Mutating a nanobody against an addiction module antitoxin

The target is an addiction module antitoxin: MESMKLLKTLMSIKRLCVKYEIRVLKEYKKNYKKLTLKEKDLVDEIVYRLSNNETLERKYKDHKLKGEFKELRECHVKPDLLLIYQKQDDKLILTCINIGSHSELF

The starting binder is this nanobody, numbered sequentially along its chain: EVQLVESGGGLVQPGGSLTLSCAASGFLFRRIPLAWYRQAPGKKRELVAGITLGGSTNYMDSVKGRFTISRDNAKNSVYLQMNSLRAEDTAVYYCAAQRLLDFDTIYWGQGTLVTVSS

In silico complex, binder last:
């Protein structure tokens, strides 16, 4: 109970840092915990920029997925570290779906 | 490794001032929201002040106008300037951080004791 109230308070401060509310799915959370501290810093930076409606540089290869995943986007945090996310402009929500190498995700 | 180290606590008379500092390492500091919490004897830990990545601040009502949170990204540090201290401000003060994308883990410092007494 106490820890959950403290977590919610910090989450409120985090919400004030961004234009889009950031949400994360279970698979993203599991794989994020496996990342190195440097990789976590890189992902945090990219998601911060996306959640503030920034356009990423060409090297990140941010693009819409095709086919059955056409509601989702992918960007390359590193050449072989991919973020799968959904950005809902009408709701101001950015959802981190998954993170990992190409082979781990596809 | 993530570390937060508080300093600046001590004994001070009512009406006095103290500045608390928290030095952080092990993450990209400029992208980390930070907060000061406190825990008085026999009470639950409570938020005192928070600061966003862009420097916007939030305070509990009882400290507004008396306390100021600030950050220095070049020094990886967060500060709490405490003025007009009262006996009820007596507590262990904790620096806290949470990665933007880590919804499960809060990083805590060891705490620094502030005692406000005549």
């Amino acid at each position: 109970m106490e820890s959950m109230k403290l977590l919610k308070t910090l989450m409120s401060i985090k919400r004030l840092c961004v234009k889009y509310e950031i949400r994360v799915l279970k698979e993203y959370k599991k794989n994020y915990k496996k990342l190195t501290l440097k990789e976590k810093d890189l992902v945090d930076e990219i998601v911060y920029r996306l959640s503030n409606n920034e356009t990423l540089e060409r090297k990140y290869k941010d693009h819409k997925l095709k086919g059955e995943f056409k509601e989702l986007r992918e960007c390359h945090v590193k050449p072989d570290l991919l973020l799968i996310y959904q950005k809902q402009d009408d709701k101001l929500i950015l959802t981190c779906i998954n993170i990992g190498s190409h082979s781990e995700l596809f | 490794e993530v570390q937060l180290v508080e300093s600046g606590g001590g004994l001070v008379q009512p009406g006095g001032s103290l500045t608390l500092s928290c030095a952080a390492s092990g993450f990209l500091f400029r992208r980390i929201p930070l907060a000061w919490y406190r825990q008085a004897p026999g009470k639950k830990r409570e938020l005192v002040a928070g600061i966003t990545l862009g420097g916007s601040t939030n305070y509990m009502d009882s400290v507004k106008g008396r306390f100021t949170i600030s950050r220095d990204n070049a020094k990886n540090s967060v500060y709490l300037q405490m003025n007009s201290l009262r006996a009820e401000d007596t507590a262990v003060y904790y620096c806290a951080a949470q990665r933007l994308l880590d919804f499960d883990t809060i990083y805590w410092g060891q705490g620094t004791l502030v005692t406000v007494s005549s």

Every structure here, and every gain or loss of binding, is computed rather than measured.

We begin with G54D in the binder's CDR2, where Gly54 has no stable contact with the target. The mutation likely leaves complex formation about the same. Asp54 reaches the target's Cys17, but that seems to add little, so we keep the starting design.

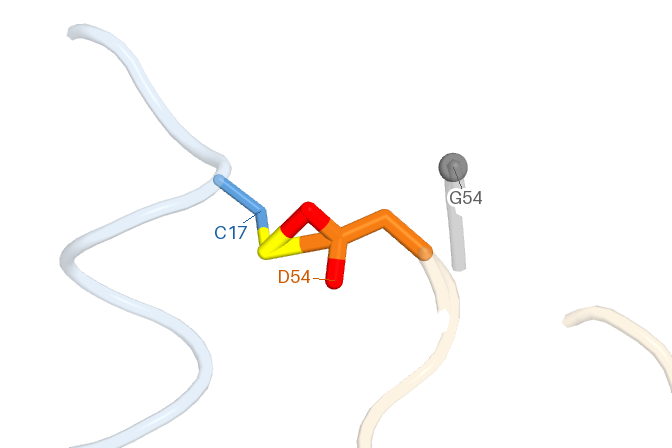
G54D beside target Cys17, with the old residue gray, the new one orange and the target blue. In every panel, a dashed line is a polar contact in that particular model; the text follows the consensus of the predictions, so the two can differ.

Next we pair R99S with F103I in CDR3. Arg99 forms salt bridges with the target's Asp41 and Asp44, while Phe103 rests against its Met11, Ile22 and Val24. Modelled binding drops sharply. No reliable pose emerges; lost charge pairing, lost aromatic bulk or both could be responsible.

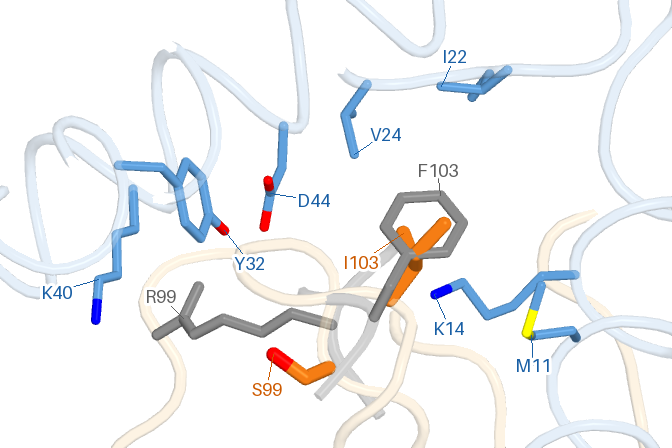
R99S and F103I laid onto the earlier pose, near target Met11, Ile22, Val24 and Asp44.

Now take I106L, where the binder's Ile106 sits against the target's Leu6, Leu7 and Leu10. Once it is introduced, the nanobody is predicted to be a far weaker binder. It cannot be placed with confidence. Leucine is just as large and similarly hydrophobic, so the branching of the side chain probably matters.

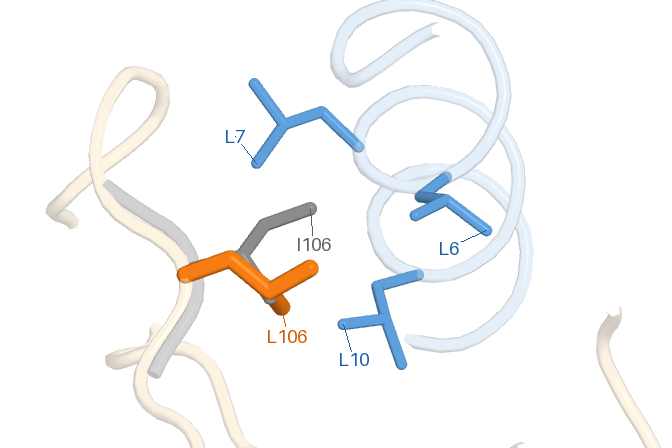
I106L beside target Leu6, Leu7 and Leu10.

Our next candidate combines I51W and L101H. Ile51 in CDR2 only grazes the target's Ile13, whereas Leu101 in CDR3 nestles among its Ile22, Tyr32, Val43, Asp44 and Val47. According to the prediction, this variant binds far worse than the best design so far. Its pose is uncertain. Polar histidine may suit that mostly oily pocket poorly, though the bulky tryptophan could also be at fault.

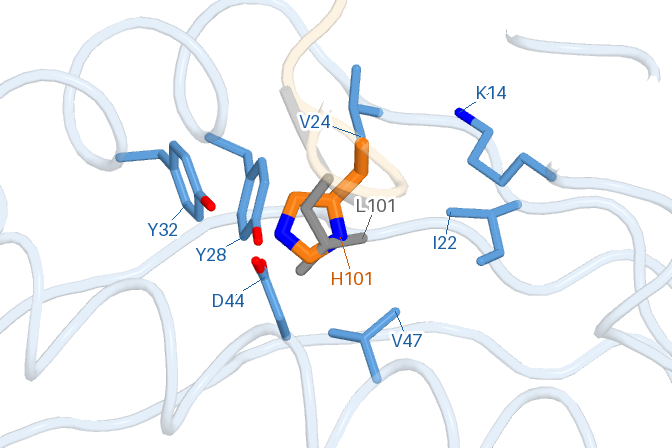
L101H among target Ile22, Tyr32, Asp44 and Val47.

One residue back, we try L100V. Leu100 touches the target's Ile22 and Tyr48, and its backbone hydrogen-bonds to target Lys14. Swapped in, valine is predicted to impair binding severely. There is no dependable pose to inspect, but a shorter, beta-branched residue might lose reach or distort the loop.

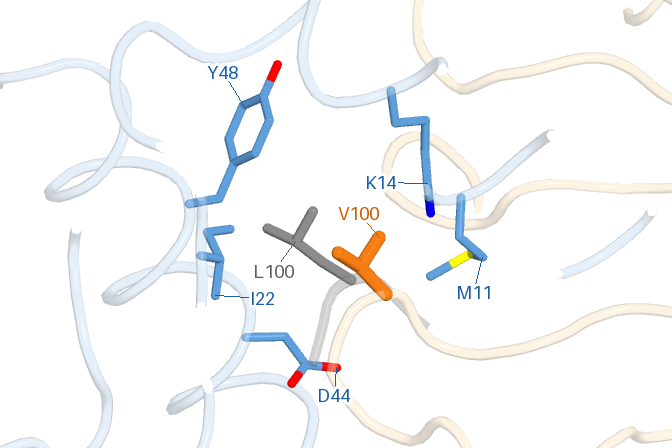
L100V near target Lys14, Ile22 and Tyr48.

Consider Q98R with I106V. Gln98 in CDR3 brushes the target's Leu7, Leu10, Met11 and Lys14, and Ile106 covers the leucine patch we just met. Following these mutations, the modelled complex shows impaired binding. Arg98 meets target Leu7 and Met11, Val106 keeps only Leu7, and the binder shifts. Thinner coverage of the patch is plausible as a cause, though neither mutation is tested alone.

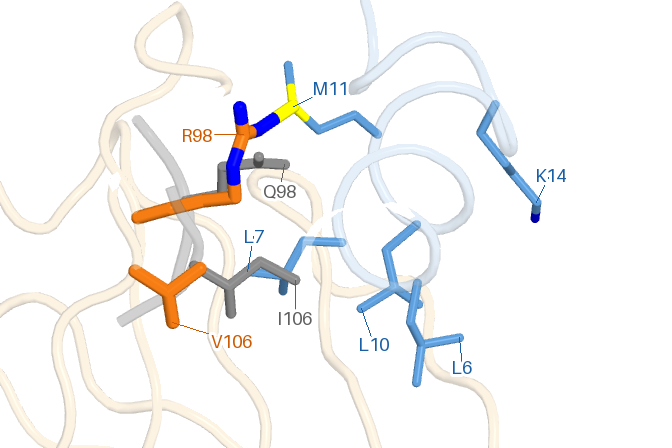
Q98R and I106V with target Leu6, Leu7, Leu10, Met11 and Lys14.

Then come F27A and D104P. Phe27 in CDR1 scarcely reaches the target's Asp41, and Asp104 in CDR3 pairs with its Lys29 and Lys33. Together the mutations likely disfavor complex formation, and strongly. No trustworthy pose results. Proline removes a charge and constrains the backbone, while alanine might leave CDR1 less supported.

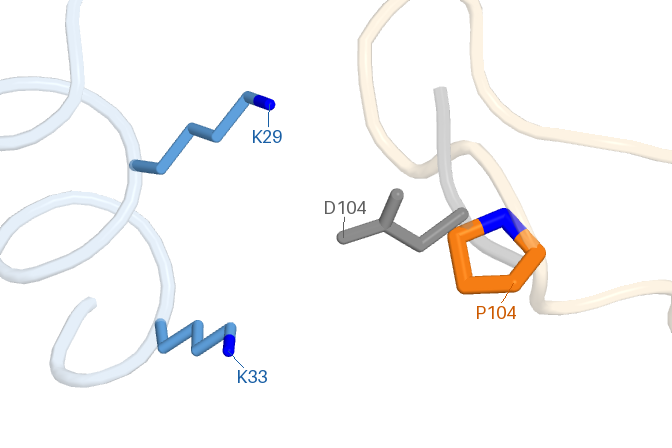
D104P beside target Lys29 and Lys33.

Still on the starting design, we try P33I in CDR1, where Pro33 leans on the target's Lys14. Binding holds roughly steady, per the model. Ile33 adds target Ile13 to that contact, apparently to little effect, and we leave it behind.

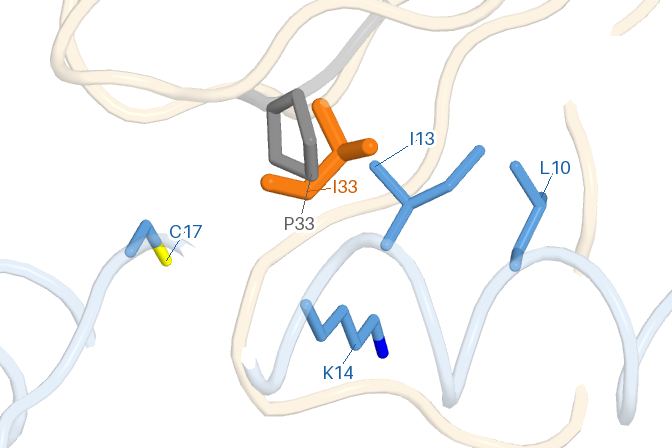
P33I near target Leu10, Ile13, Lys14 and Cys17.

Also in CDR1, we combine L28Y and R31Y. Leu28 contacts the target's Asp41, and Arg31 forms a salt bridge with its Glu45 while lying against its Tyr48. With both tyrosines introduced, the nanobody is expected to be a weaker binder. They keep the same neighbours, but Glu45 loses its salt bridges to binder positions 30 and 31, which may explain the decline.

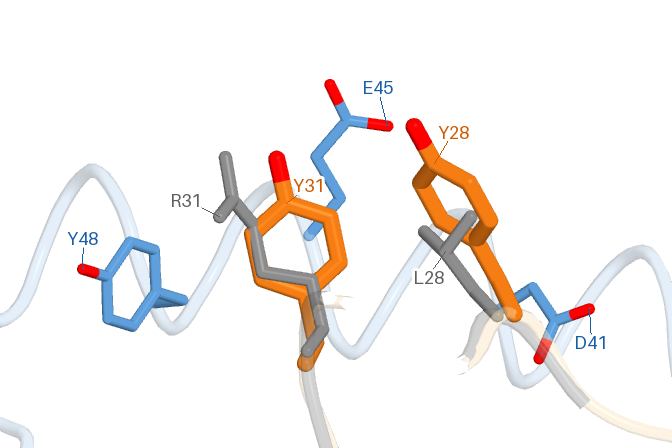
L28Y and R31Y with target Asp41, Glu45 and Tyr48.

What about G26V, at a binder glycine that just skims the target's Leu37? The prediction has this variant binding worse than the best design so far. Val26 finds no lasting partner, and the binder's Leu28 and Arg30 lose their polar links to target Asp41 and Glu45. Perhaps glycine permits a loop shape that valine resists.

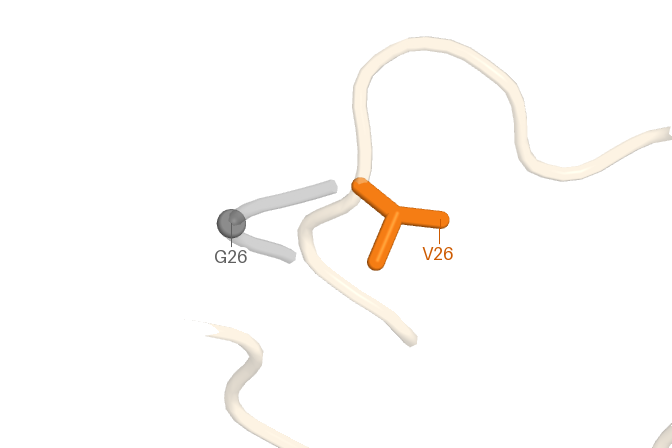
G26V, with no target residue close enough to draw.

Now P33F comes together with G54D. Recall that Pro33 touches the target's Lys14 and Gly54 has no regular partner. Swapped into the starting design, the pair boosts predicted binding, and we carry both forward. Phe33 spans target Ile13, Lys14 and Cys17, and Asp54 also meets Cys17. Since G54D alone changed little, the broad aromatic ring probably drives the gain, possibly with help from the aspartate.

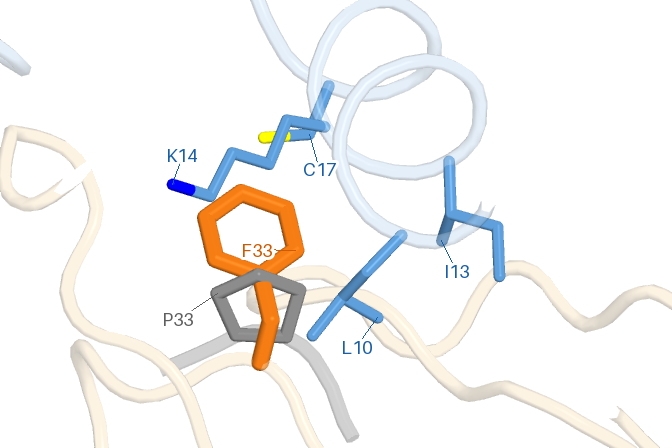
P33F near target Leu10, Ile13, Lys14 and Cys17.

On that design we make T52S and Q98R. Here Thr52 in CDR2 touches the target's Ile13, while Gln98 contacts its Leu10 and hydrogen-bonds to its Lys14. Following the change, the complex shows improved computed binding, so both mutations stay. Ser52 makes only glancing contacts, and Arg98 lies along target Leu7, Leu10 and Met11, although the binder's Arg99 loses its salt bridge to target Asp44. Arginine's long aliphatic stem may suit this oily surface when Ile106 is intact, but we cannot divide the credit.

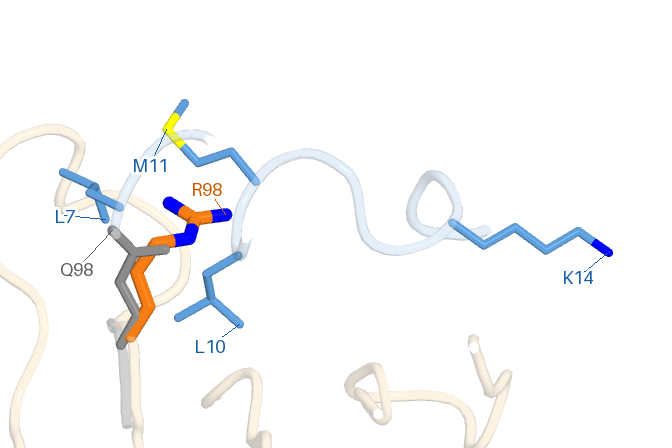
Q98R beside target Leu7, Leu10, Met11 and Lys14.

The next candidate is R31A. The binder's Arg31 still pairs with the target's Glu45 and rests on its Tyr48. This mutation likely disfavors complex formation by a wide margin. Ala31 holds neither partner, which suggests that this site needs arginine's charge, its reach or both.

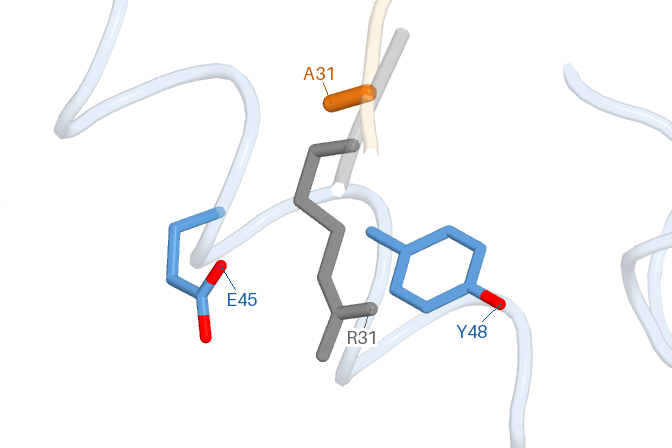
R31A beside target Glu45 and Tyr48.

We turn to L28N. Leu28 now lies against the target's Asp41 and Glu45, with a backbone hydrogen bond to Asp41. Binding rises, per the model, and this becomes the best design so far. Asn28 keeps the Asp41 contacts and hydrogen-bonds to Glu45, which loses its salt bridge with the binder's Arg30. An amide plausibly suits these acidic neighbours better than a hydrocarbon does.

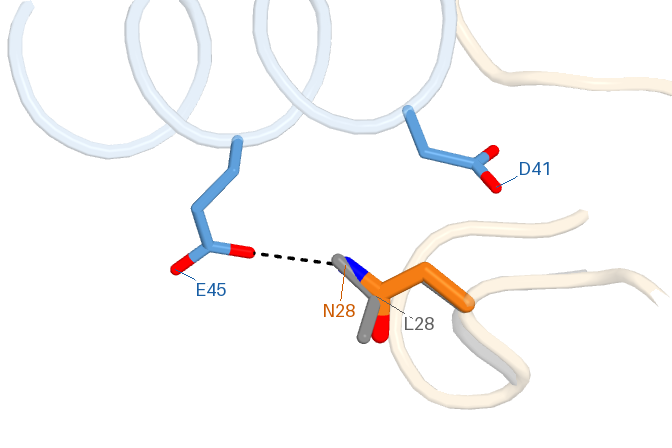
L28N beside target Asp41 and Glu45.

Back in CDR3, we pair R99N with L101A. Arg99 has a salt bridge to the target's Asp41, and Leu101 sits among its Tyr28, Tyr32, Asp44 and Val47. Once both are introduced, the modelled nanobody becomes a much weaker binder. It has no convincing placement, perhaps because the mutations remove a charge and empty a pocket at once.

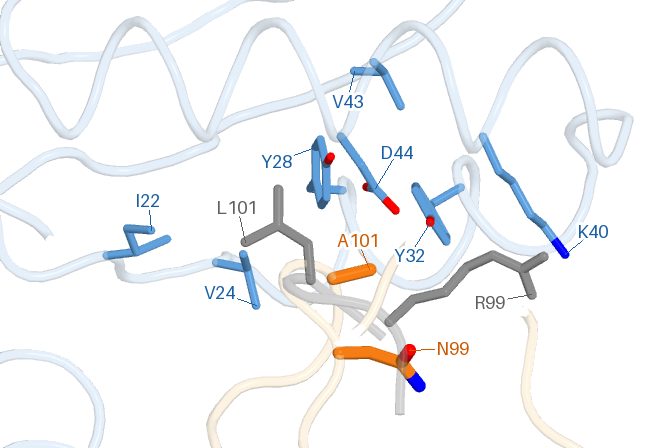
R99N and L101A near target Tyr28, Tyr32, Lys40 and Asp44.

Take S52F with R98F. Ser52 lightly brushes the target's Leu16, and Arg98 now hydrogen-bonds to the backbone of its Met11. According to the prediction, this candidate binds far worse than the best design so far. The pose moves, with Phe52 against target Leu10, Ile13 and Lys14, and Phe98 against Leu7. The rings may crowd the interface, and a phenyl group cannot replace arginine's hydrogen bond.

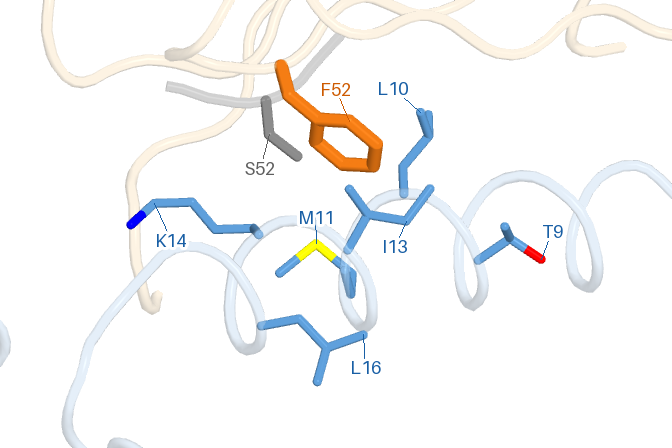
S52F near target Leu10, Ile13, Lys14 and Leu16.

Next are D102F and T105W in CDR3. Asp102 touches the target's Tyr32 and forms a salt bridge with its Lys40, while Thr105 has no consistent contact. Swapped in, the pair greatly impairs predicted binding. The binder repositions, with Phe102 on target Met11 and Trp105 only grazing Lys40. The lost salt bridge and the added bulk could each contribute.

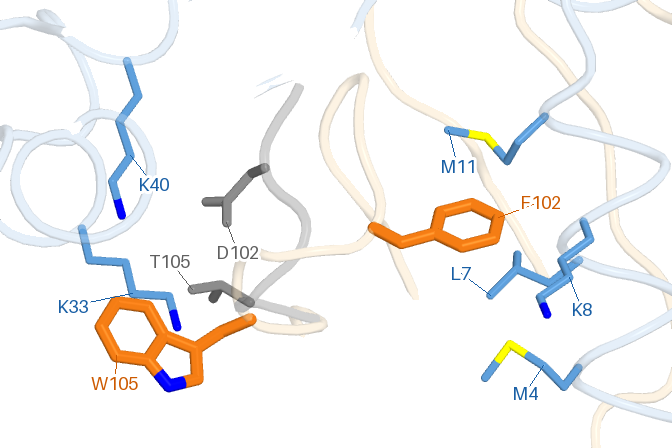
D102F and T105W near target Met11, Lys33 and Lys40, with the old binder laid onto the new pose.

In CDR2 we try N58T, where Asn58 makes faint contact with the target's Arg15. Following this mutation, the complex shows reduced binding in the model. Thr58 has no stable partner, and the binder's Arg98 loses its hydrogen bond to target Met11. The contacts at position 58 itself do not explain the result.

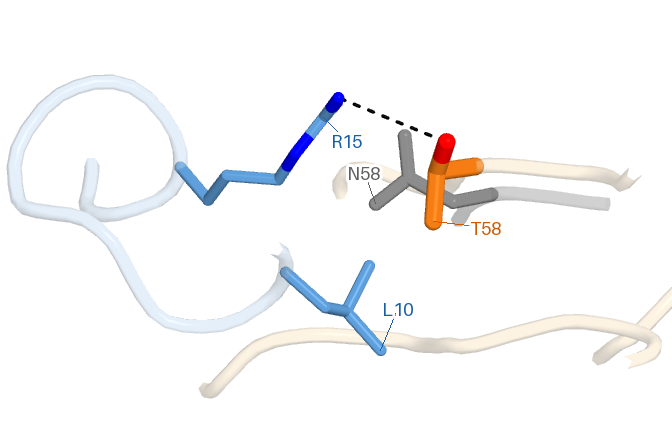
N58T near target Leu10 and Arg15.

Now we combine N28Y and I106L. Asn28 hydrogen-bonds to the target's Asp41 and Glu45, and Ile106 touches its Leu7. The pair likely disfavors complex formation heavily. Tyr28 stays against both acids but lacks the bond to Glu45, while Leu106 contacts target Leu6 and Leu7. I106L was costly alone in the starting design, so both mutations may play a part.

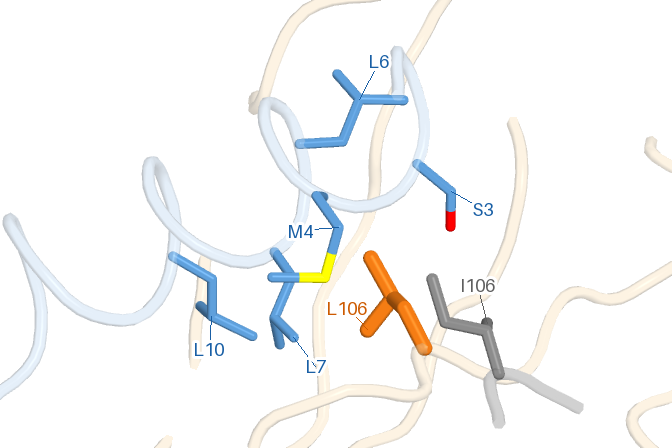
I106L beside target Leu6, Leu7 and Leu10.

The best design overall carries L28N, P33F, T52S, G54D and Q98R, and is predicted to bind far better than the start, in a confidently modelled pose: EVQLVESGGGLVQPGGSLTLSCAASGFNFRRIFLAWYRQAPGKKRELVAGISLDGSTNYMDSVKGRFTISRDNAKNSVYLQMNSLRAEDTAVYYCAARRLLDFDTIYWGQGTLVTVSS

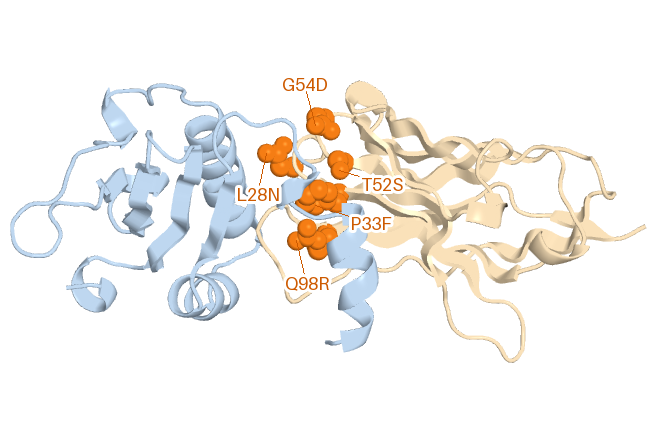
The whole final complex, with the target pale blue, the binder pale orange and the mutated side chains as orange spheres.

So what does this target want? Along its acidic helix, the predictions favor positive charges and hydrogen-bond donors: binder Arg31 and Asn28 at target Glu45, and binder Arg99 at target Asp41. The target's Lys40 and Lys33 take the opposite charge, from binder Asp102 and Asp104.

For the hydrophobic surfaces, the predictions favor particular shapes: binder Leu100 against target Tyr48, Leu101 among the target's Tyr28, Tyr32 and Val47, Phe103 by its Val24, and Ile106 on its Leu7. Along the target's stretch from Met11 to Cys17, they favor an aromatic ring at binder position 33 and arginine at 98, accompanied by small Ser52 and by Asp54. Several of these preferences rest on paired mutations, so hold them more loosely.

What the predictions discourage is trimming the binder's Arg31 or Leu100, exchanging Ile106 even for leucine, and putting beta-branched residues at 26 or 58. They also go against the combinations that strip charges from CDR3 or put large rings at 52 and 98, where fresh hydrophobic contacts come with a displaced pose and weaker modelled binding.